# Designing a nanobody against a rhodanese-like domain

The target is a rhodanese-like domain-containing protein from Flavobacteriaceae.

Target sequence: MRISSNYANITFSGICWIPQLSFVMIADGLDKKIANGAIILDVRTTGEYATGHINGSINIPLGAIRERYNELYSKKTYITNCSHGLRSVKVEDLLKELGFKNIYNGGAWTDLEKIINEQKK

Starting nanobody, numbered sequentially along the chain: QVQLVESGGGLVQPGGRLRLSCAASGFTSSGPEMQWYRQSPGTERELVAAINGAGTITDYGDSVKGRFTISRDNAKTTVYLEMNSLKPEDTATYYCSAKYRGKNYWGRGTQVTVSS

In silico complex, binder last:
Amino acid sequence: MRISSNYANITFSGICWIPQLSFVMIADGLDKKIANGAIILDVRTTGEYATGHINGSINIPLGAIRERYNELYSKKTYITNCSHGLRSVKVEDLLKELGFKNIYNGGAWTDLEKIINEQKK
Amino acid sequence: QVQLVESGGGLVQPGGRLRLSCAASGFTSSGPEMQWYRQSPGTERELVAAINGAGTITDYGDSVKGRFTISRDNAKTTVYLEMNSLKPEDTATYYCSAKYRGKNYWGRGTQVTVSS
């Protein structure tokens, strides 16, 4: 689906987006949020993070969010990522429940990295 | 339950300093994200300063940046606002606020008056 930028409800139940749909989600302002200093929050395990991650991202695994969310600040913009999108959605929902309003799902870290690399042009 | 109590307000001359305290209770963790807001009669409440629960990230309103400092002591569950170089424009009721489990909590406020 190539339909435009109003699909902020990419919080579907953890289904990982194919790359073509990732282009559609770029139009929802993730690129602008990254350009404006959004913080990438990688919610994979520490072992996964160590094998490869987006430069400059911070790592708080999904299982540690309830213990470590006080390291975040509610007025910052966070873009969550993981391997396949499932944990990103769970963390987004959890942080919104905890009162964070500027949380956005970035999906799989490799797809998000492509978006970031396109912004460097 | 959750309670926020501000103290340290008063009358001070321009160029003076004050330290506000916000004693927090009823939270079950290392402390919530905390804010100071202020409001003058006839105006909207404005953000003055904020600090995350860990005390590692701070934020300030443009009009107070460089003059005010927020800090916290999580062992005492208390947040402070150090106010330096006070101006008449800083005259307001100052409110402590907490973001906890998706809800905002407010103290009763403390009056700061900057006048010669």

All structures and binding outcomes here come from computation, and none has been measured.

## Glu33Asp and Asp59Tyr

Q: The binder's Glu33 (CDR1) hydrogen-bonds to target Ser74 and touches Tyr73, while its Asp59 (CDR2) hydrogen-bonds to that tyrosine. Is the Glu33Asp, Asp59Tyr variant predicted to bind better or worse than the starting design?

A: Far worse, with no reliable placement on the target. The shorter aspartate may not reach Ser74, or the tyrosine may crowd the site. The starting design remains the current lead.

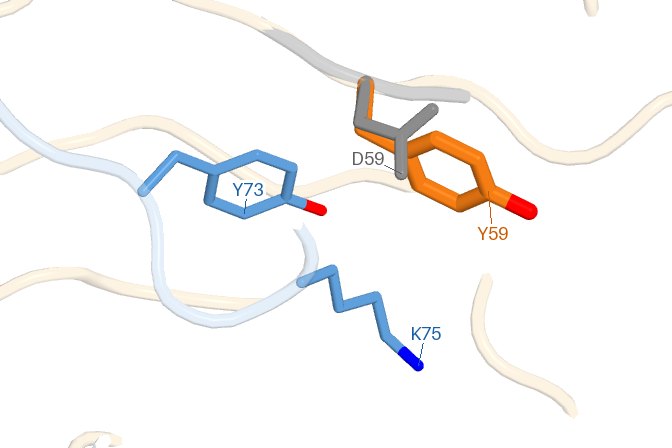
Asp59Tyr overlaid on the earlier pose near target Tyr73 and Lys75, with the old side chain gray, the new one orange and target residues blue. Throughout, dashed lines are the polar contacts of just the one model drawn; only those that persist from model to model count as bonds in the text.

## Asp59Phe and Lys99Thr

Q: Binder Asp59 bonds to target Tyr73, and binder Lys99 (CDR3) rests against target Ser74. What happens to binding with Asp59Phe and Lys99Thr?

A: It likely stays put, so the lead is unchanged. Phe59 lies against target Tyr73 and Lys76, and Thr99 hydrogen-bonds to target Lys75. Tyr73 gains a hydrogen bond from binder Gln35 but loses contact with binder Ile57. Gains and losses may cancel.

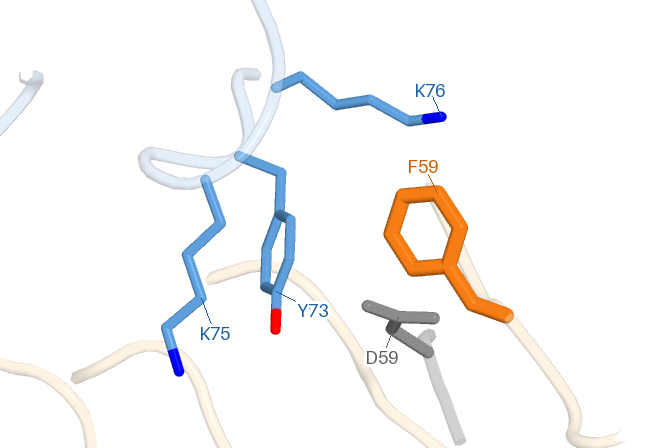
Asp59Phe with target Tyr73, Lys75 and Lys76.

## Ser30Val and Gly31Ser

Q: In the binder's CDR1, Ser30 only grazes target Asn70, and Gly31 has no lasting contact. Where does the Ser30Val, Gly31Ser variant land relative to the current lead?

A: Above it in predicted binding, and it becomes the lead. Val30 nestles against target Glu67, Tyr69 and Asn70, while Ser31 brushes Asn70. Valine's branched, nonpolar side chain plausibly covers surface that serine left open, though the two replacements are not tested separately.

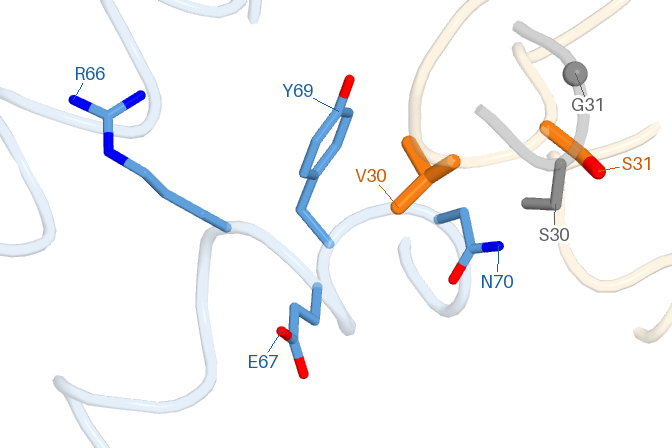
Ser30Val and Gly31Ser with target Arg66, Glu67, Tyr69 and Asn70.

## Asn52Asp and Ala54Ile

Q: In CDR2, binder Asn52 hydrogen-bonds to the backbone of target Glu71 and touches Tyr73. Binder Ala54 shares a backbone hydrogen bond with target Asn70 and touches Glu71. Would Asn52Asp with Ala54Ile disrupt binding?

A: Yes, predicted binding is severely disrupted, and the variant finds no dependable pose. Aspartate lacks asparagine's amide donor and brings a negative charge near Glu71, which may explain it, but this pair alone cannot settle the cause.

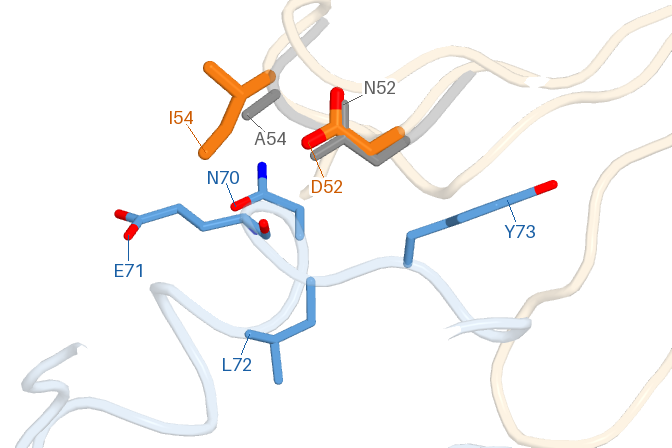
Asn52Asp and Ala54Ile overlaid on the earlier pose beside target Asn70, Glu71 and Tyr73.

## Arg101Thr and Gly102Leu

Q: In CDR3, binder Arg101 skims target Tyr69, Glu97 and Leu98, and binder Gly102 bonds backbone to backbone with Leu98. How do Arg101Thr and Gly102Leu change binding?

A: They erode predicted binding, and the lead stands. Thr101 makes only faint contacts, while Leu102 leans on target Glu97 without the bond to Leu98. That bond may depend on glycine's small size and flexibility.

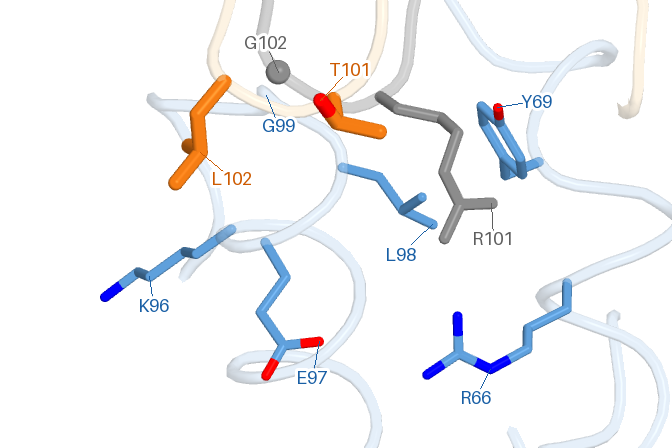
Arg101Thr and Gly102Leu with target Tyr69, Glu97, Leu98 and Gly99.

## Val30Arg and Ser31Phe

Q: Binder Val30 sits against target Glu67, Tyr69 and Asn70, and binder Ser31 brushes Asn70. If I order the Val30Arg, Ser31Phe variant, should I expect better or worse binding than the current lead's?

A: Worse; predicted binding drops. Arg30 hydrogen-bonds to the backbone of target Glu67, Phe31 finds no stable partner, and framework Leu47 gains contact with target Lys75. These gains apparently do not make up for valine's close fit.

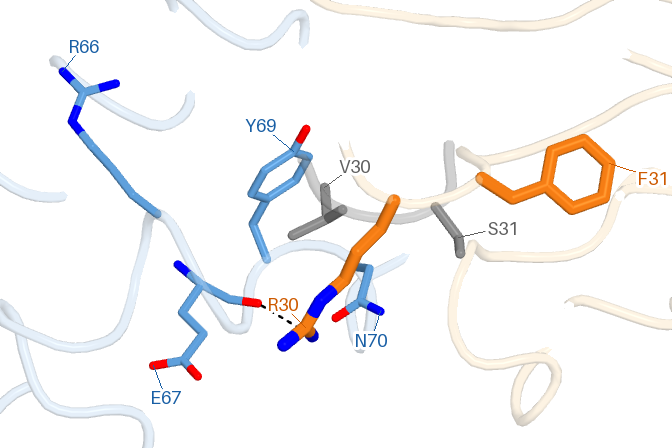
Val30Arg and Ser31Phe with target Glu67, Tyr69 and Asn70.

## Asp59Ser and Tyr100Lys

Q: Binder Asp59 touches and hydrogen-bonds to target Tyr73, while binder Tyr100 (CDR3) has no consistent contact. What happens to binding with Asp59Ser and Tyr100Lys?

A: It likely goes down, so neither is kept. Ser59 hardly reaches Tyr73, Lys100 stays clear of the target, and binder Gly102 loses its bond to target Leu98. Serine may be too short, and Tyr100 may help shape CDR3 without touching the target.

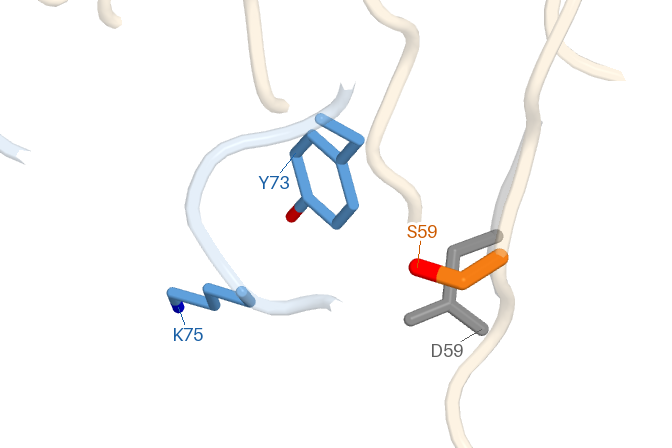
Asp59Ser with target Tyr73 and Lys75.

## Val30Ile and Ala50Leu

Q: Binder Val30 meets target Glu67, Tyr69 and Asn70, and binder Ala50 (CDR2) lies against target Tyr73. Where does the Val30Ile, Ala50Leu variant land?

A: Far below the current lead in predicted binding. Ile30 loses target Glu67. Leu50 still meets Tyr73, but binder Ile57 and Asp59 both lose that ring, even as Gln35 bonds to it and Ile57 reaches target Leu72. Leucine's bulk may push Tyr73 away from its usual partners.

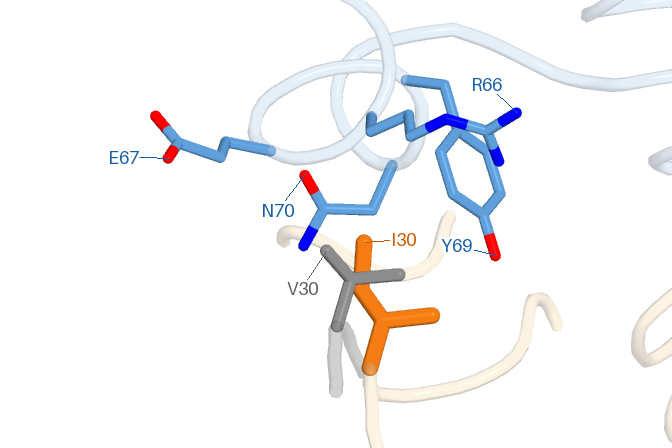
Val30Ile with target Glu67, Tyr69 and Asn70.

## Glu33Ile and Ala54Ile

Q: Binder Glu33 hydrogen-bonds to both the side chain and backbone of target Ser74, and binder Ala54 contacts target Asn70 and Glu71. Would Glu33Ile with Ala54Ile disrupt binding?

A: Yes, predicted binding falls sharply, and no trustworthy complex emerges. An isoleucine side chain cannot make Glu33's hydrogen bonds, which is a plausible cause. Ala54Ile again comes with a partner, so its own effect is unclear.

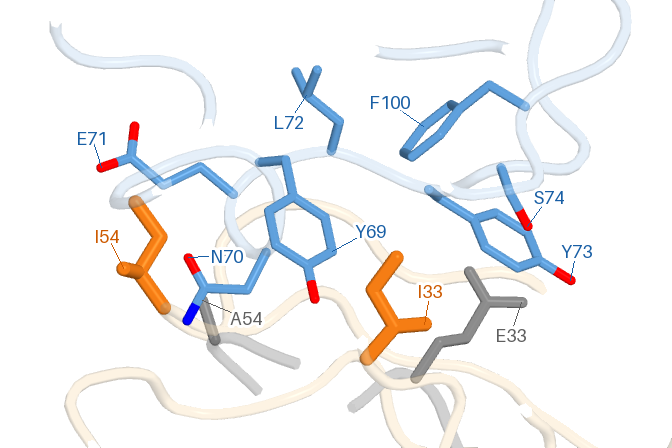
Glu33Ile and Ala54Ile with target Asn70, Glu71, Tyr73 and Ser74.

## Val30Ala and Ile57Phe

Q: Binder Val30 covers target Glu67, Tyr69 and Asn70, and binder Ile57 (CDR2) rests on target Tyr73. How do Val30Ala and Ile57Phe change binding?

A: They erode predicted binding heavily, leaving the lead in place. The smaller Ala30 loses target Glu67, while Phe57 keeps Tyr73 and adds target Lys76. These modest contact changes do not explain so large a fall.

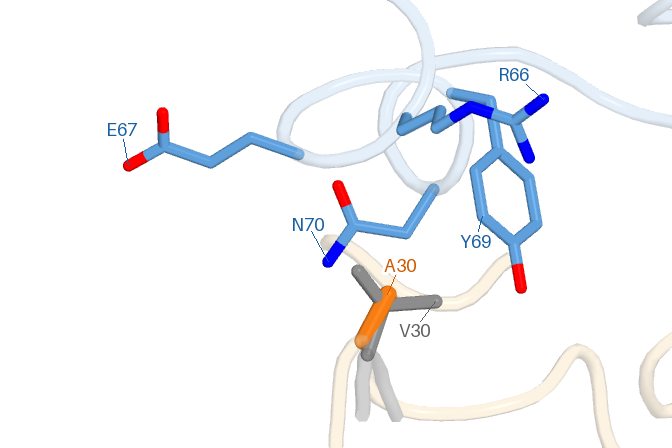
Val30Ala with target Glu67, Tyr69 and Asn70.

## Ser31Ala and Gly53Trp

Q: Binder Ser31 lightly touches target Asn70, and binder Gly53 (CDR2) forms a backbone hydrogen bond with it. Is the Ser31Ala, Gly53Trp variant expected to bind better or worse than the current lead?

A: Far worse in prediction, with no settled position on the target. Ser31 has little contact to lose, so suspicion falls on tryptophan, whose bulk could block the close backbone approach that glycine allows.

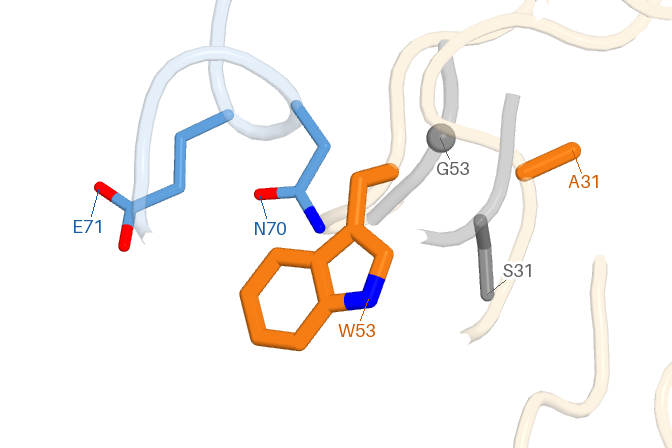
Ser31Ala and Gly53Trp with target Asn70 and Glu71.

## Gly53Glu and Asp59Glu

Q: Binder Gly53 bonds to the backbone of target Asn70, and binder Asp59 bonds to target Tyr73. What happens to binding with Gly53Glu and Asp59Glu?

A: It likely plunges, and the variant cannot be placed reliably. As with tryptophan, there may be no room for a side chain at position 53, although the longer acid at 59 could also contribute.

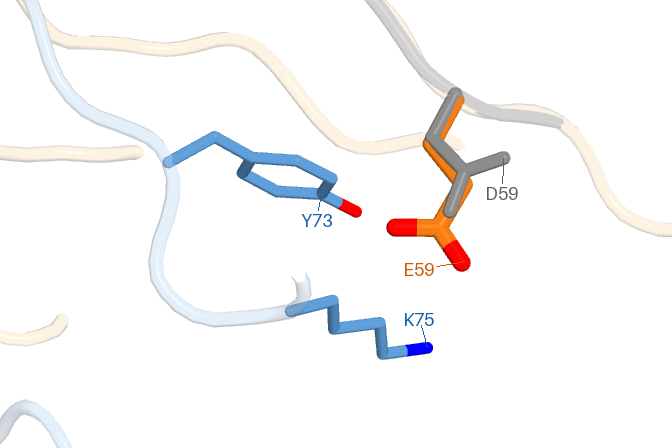
Asp59Glu overlaid on the earlier pose near target Tyr73 and Lys75.

## Lys99Leu and Arg101Tyr

Q: In the current lead, Lys99 only grazes target Ser74, and Arg101 skims target Tyr69, Glu97 and Leu98. Where does the Lys99Leu, Arg101Tyr variant land?

A: Above the lead in predicted binding, so both replacements carry forward. Leu99 touches target Gly99. Tyr101 lies against target Tyr69 and Leu98, hydrogen-bonds to the backbone of target Arg66, and bonds to Tyr69 through its own backbone. Binder Leu47 and Ile57 also gain target Lys75 and Leu72, respectively. An aromatic ring probably suits the nonpolar Tyr69 and Leu98 patch better than a flexible, charged chain.

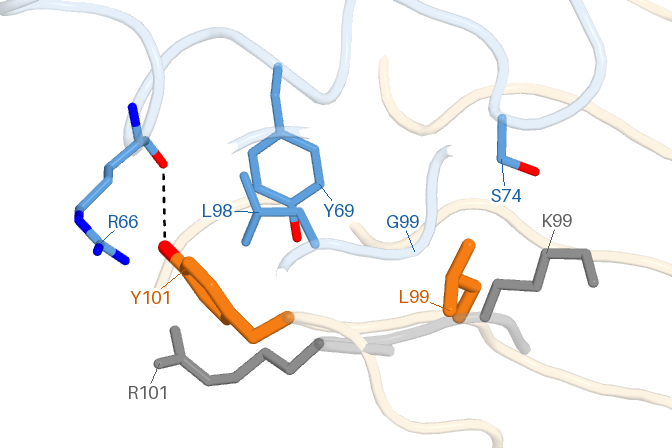
Lys99Leu and Arg101Tyr with target Arg66, Tyr69, Leu98 and Gly99.

## Ala50Tyr and Asn52Arg

Q: Binder Ala50 and Asn52 both touch target Tyr73, and Asn52 hydrogen-bonds to the backbones of target Asn70 and Glu71. Would Ala50Tyr with Asn52Arg disrupt binding?

A: Yes, the predicted loss is large, and no convincing pose remains. Both new side chains are much bigger and probably overfill the space around Tyr73.

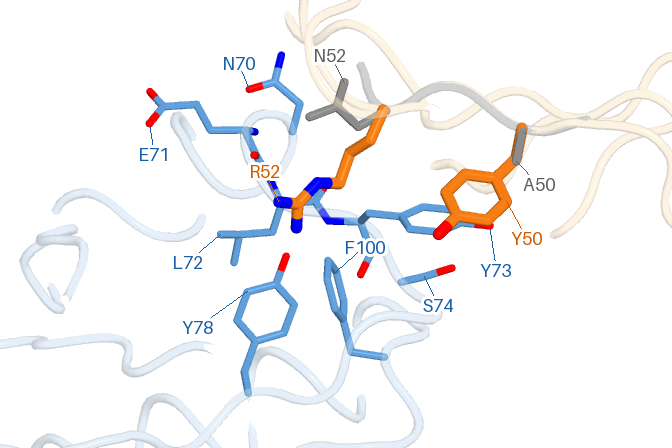
Ala50Tyr and Asn52Arg overlaid on the earlier pose beside target Asn70, Glu71 and Tyr73.

## Ser31Glu and Tyr101Trp

Q: Binder Ser31 brushes target Asn70, while binder Tyr101 bonds to target Arg66 and Tyr69 and touches Leu98. How do Ser31Glu and Tyr101Trp change binding?

A: They leave predicted binding about as is, and the lead stays. Glu31 hydrogen-bonds to Asn70, while Trp101 covers Arg66, Tyr69 and Leu98 without tyrosine's hydrogen bonds. Either ring may suit this patch, or the two replacements may offset each other.

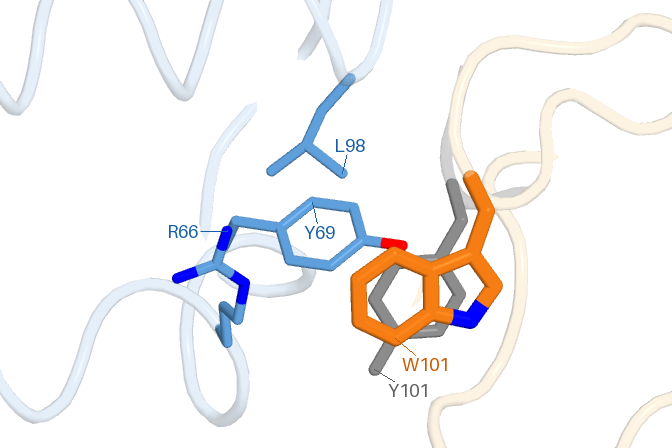
Tyr101Trp with target Arg66, Tyr69 and Leu98.

## Ala50Val and Ile57Leu

Q: Binder Ala50 touches target Tyr73, and binder Ile57 rests on target Leu72 and Tyr73. Should I expect the Ala50Val, Ile57Leu variant to bind better or worse than the current lead?

A: Far worse; predicted binding drops steeply. Val50 still meets Tyr73, but Leu57 only skims target Glu71, Tyr73 and Tyr78. The fit here seems sensitive to shape, since even an added pair of methyl groups and a shifted branch accompany a large loss.

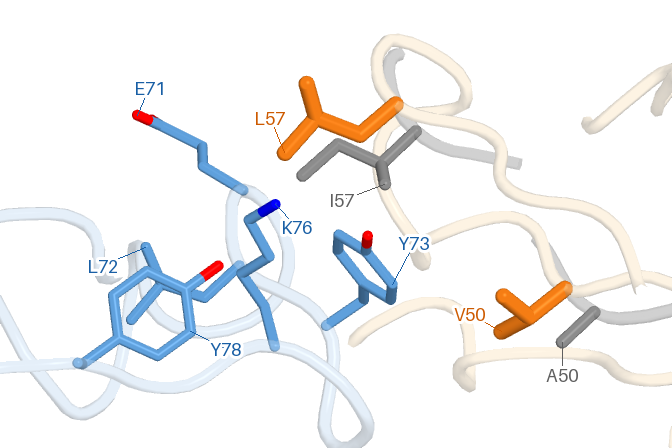
Ala50Val and Ile57Leu with target Glu71, Leu72, Tyr73 and Tyr78.

## Ser31Thr and Ala54Ile

Q: Binder Ser31 grazes target Asn70, and binder Ala54 bonds to that residue's backbone and touches target Glu71. What happens to binding with Ser31Thr and Ala54Ile?

A: It likely goes up, and this variant takes the lead. Thr31 hydrogen-bonds to Asn70 through both side chain and backbone, which may account for the gain. Ile54 keeps alanine's contacts, while binder Asn52 loses its bond to Asn70. Since isoleucine fits here, the earlier losses with Ala54Ile more likely stem from Asn52Asp and Glu33Ile.

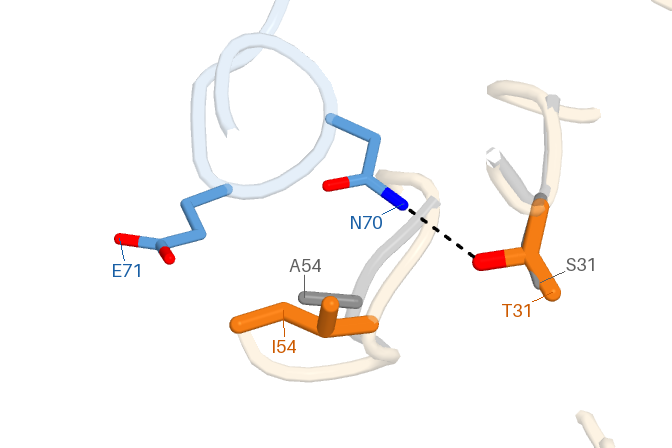
Ser31Thr and Ala54Ile with target Asn70 and Glu71.

## What this target wants from a binder

The best design overall carries Ser30Val, Gly31Thr, Lys99Leu, Arg101Tyr and Ala54Ile. It has a confidently modelled interface and is predicted to bind far better than the starting nanobody.

Final sequence: QVQLVESGGGLVQPGGRLRLSCAASGFTSVTPEMQWYRQSPGTERELVAAINGIGTITDYGDSVKGRFTISRDNAKTTVYLEMNSLKPEDTATYYCSALYYGKNYWGRGTQVTVSS

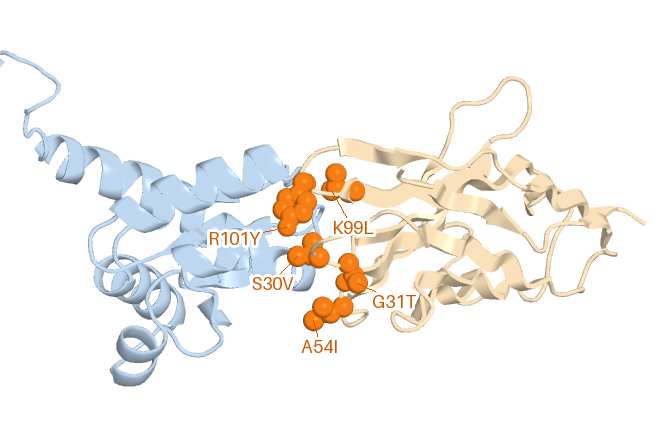
The final complex, with the target pale blue, the binder pale orange and side chains that differ from the start as orange spheres.

The predictions favor a polar core on the target's stretch from Asn70 to Ser74. Binder Glu33 bonds to Ser74, Asn52 to the Glu71 backbone, and the backbones of Gly53 and Ile54 to Asn70. Around target Tyr73, they favor a small Ala50, a branched Ile57 and a hydrogen-bonding Asp59, although phenylalanine at 59 is tolerated alongside Thr99.

At the edges, they favor valine at binder position 30 against target Glu67, Tyr69 and Asn70, and a small polar threonine at 31. In CDR3, they favor leucine at 99, an aromatic ring at 101 over target Tyr69 and Leu98, and glycine at 102 for the backbone bond to Leu98.

The changes to avoid are enlarging binder Ala50 or Gly53 and replacing Glu33, Asn52 or Ile57. Every variant that does so is predicted to bind far worse, though each carries two replacements, so the role of any single position remains an inference.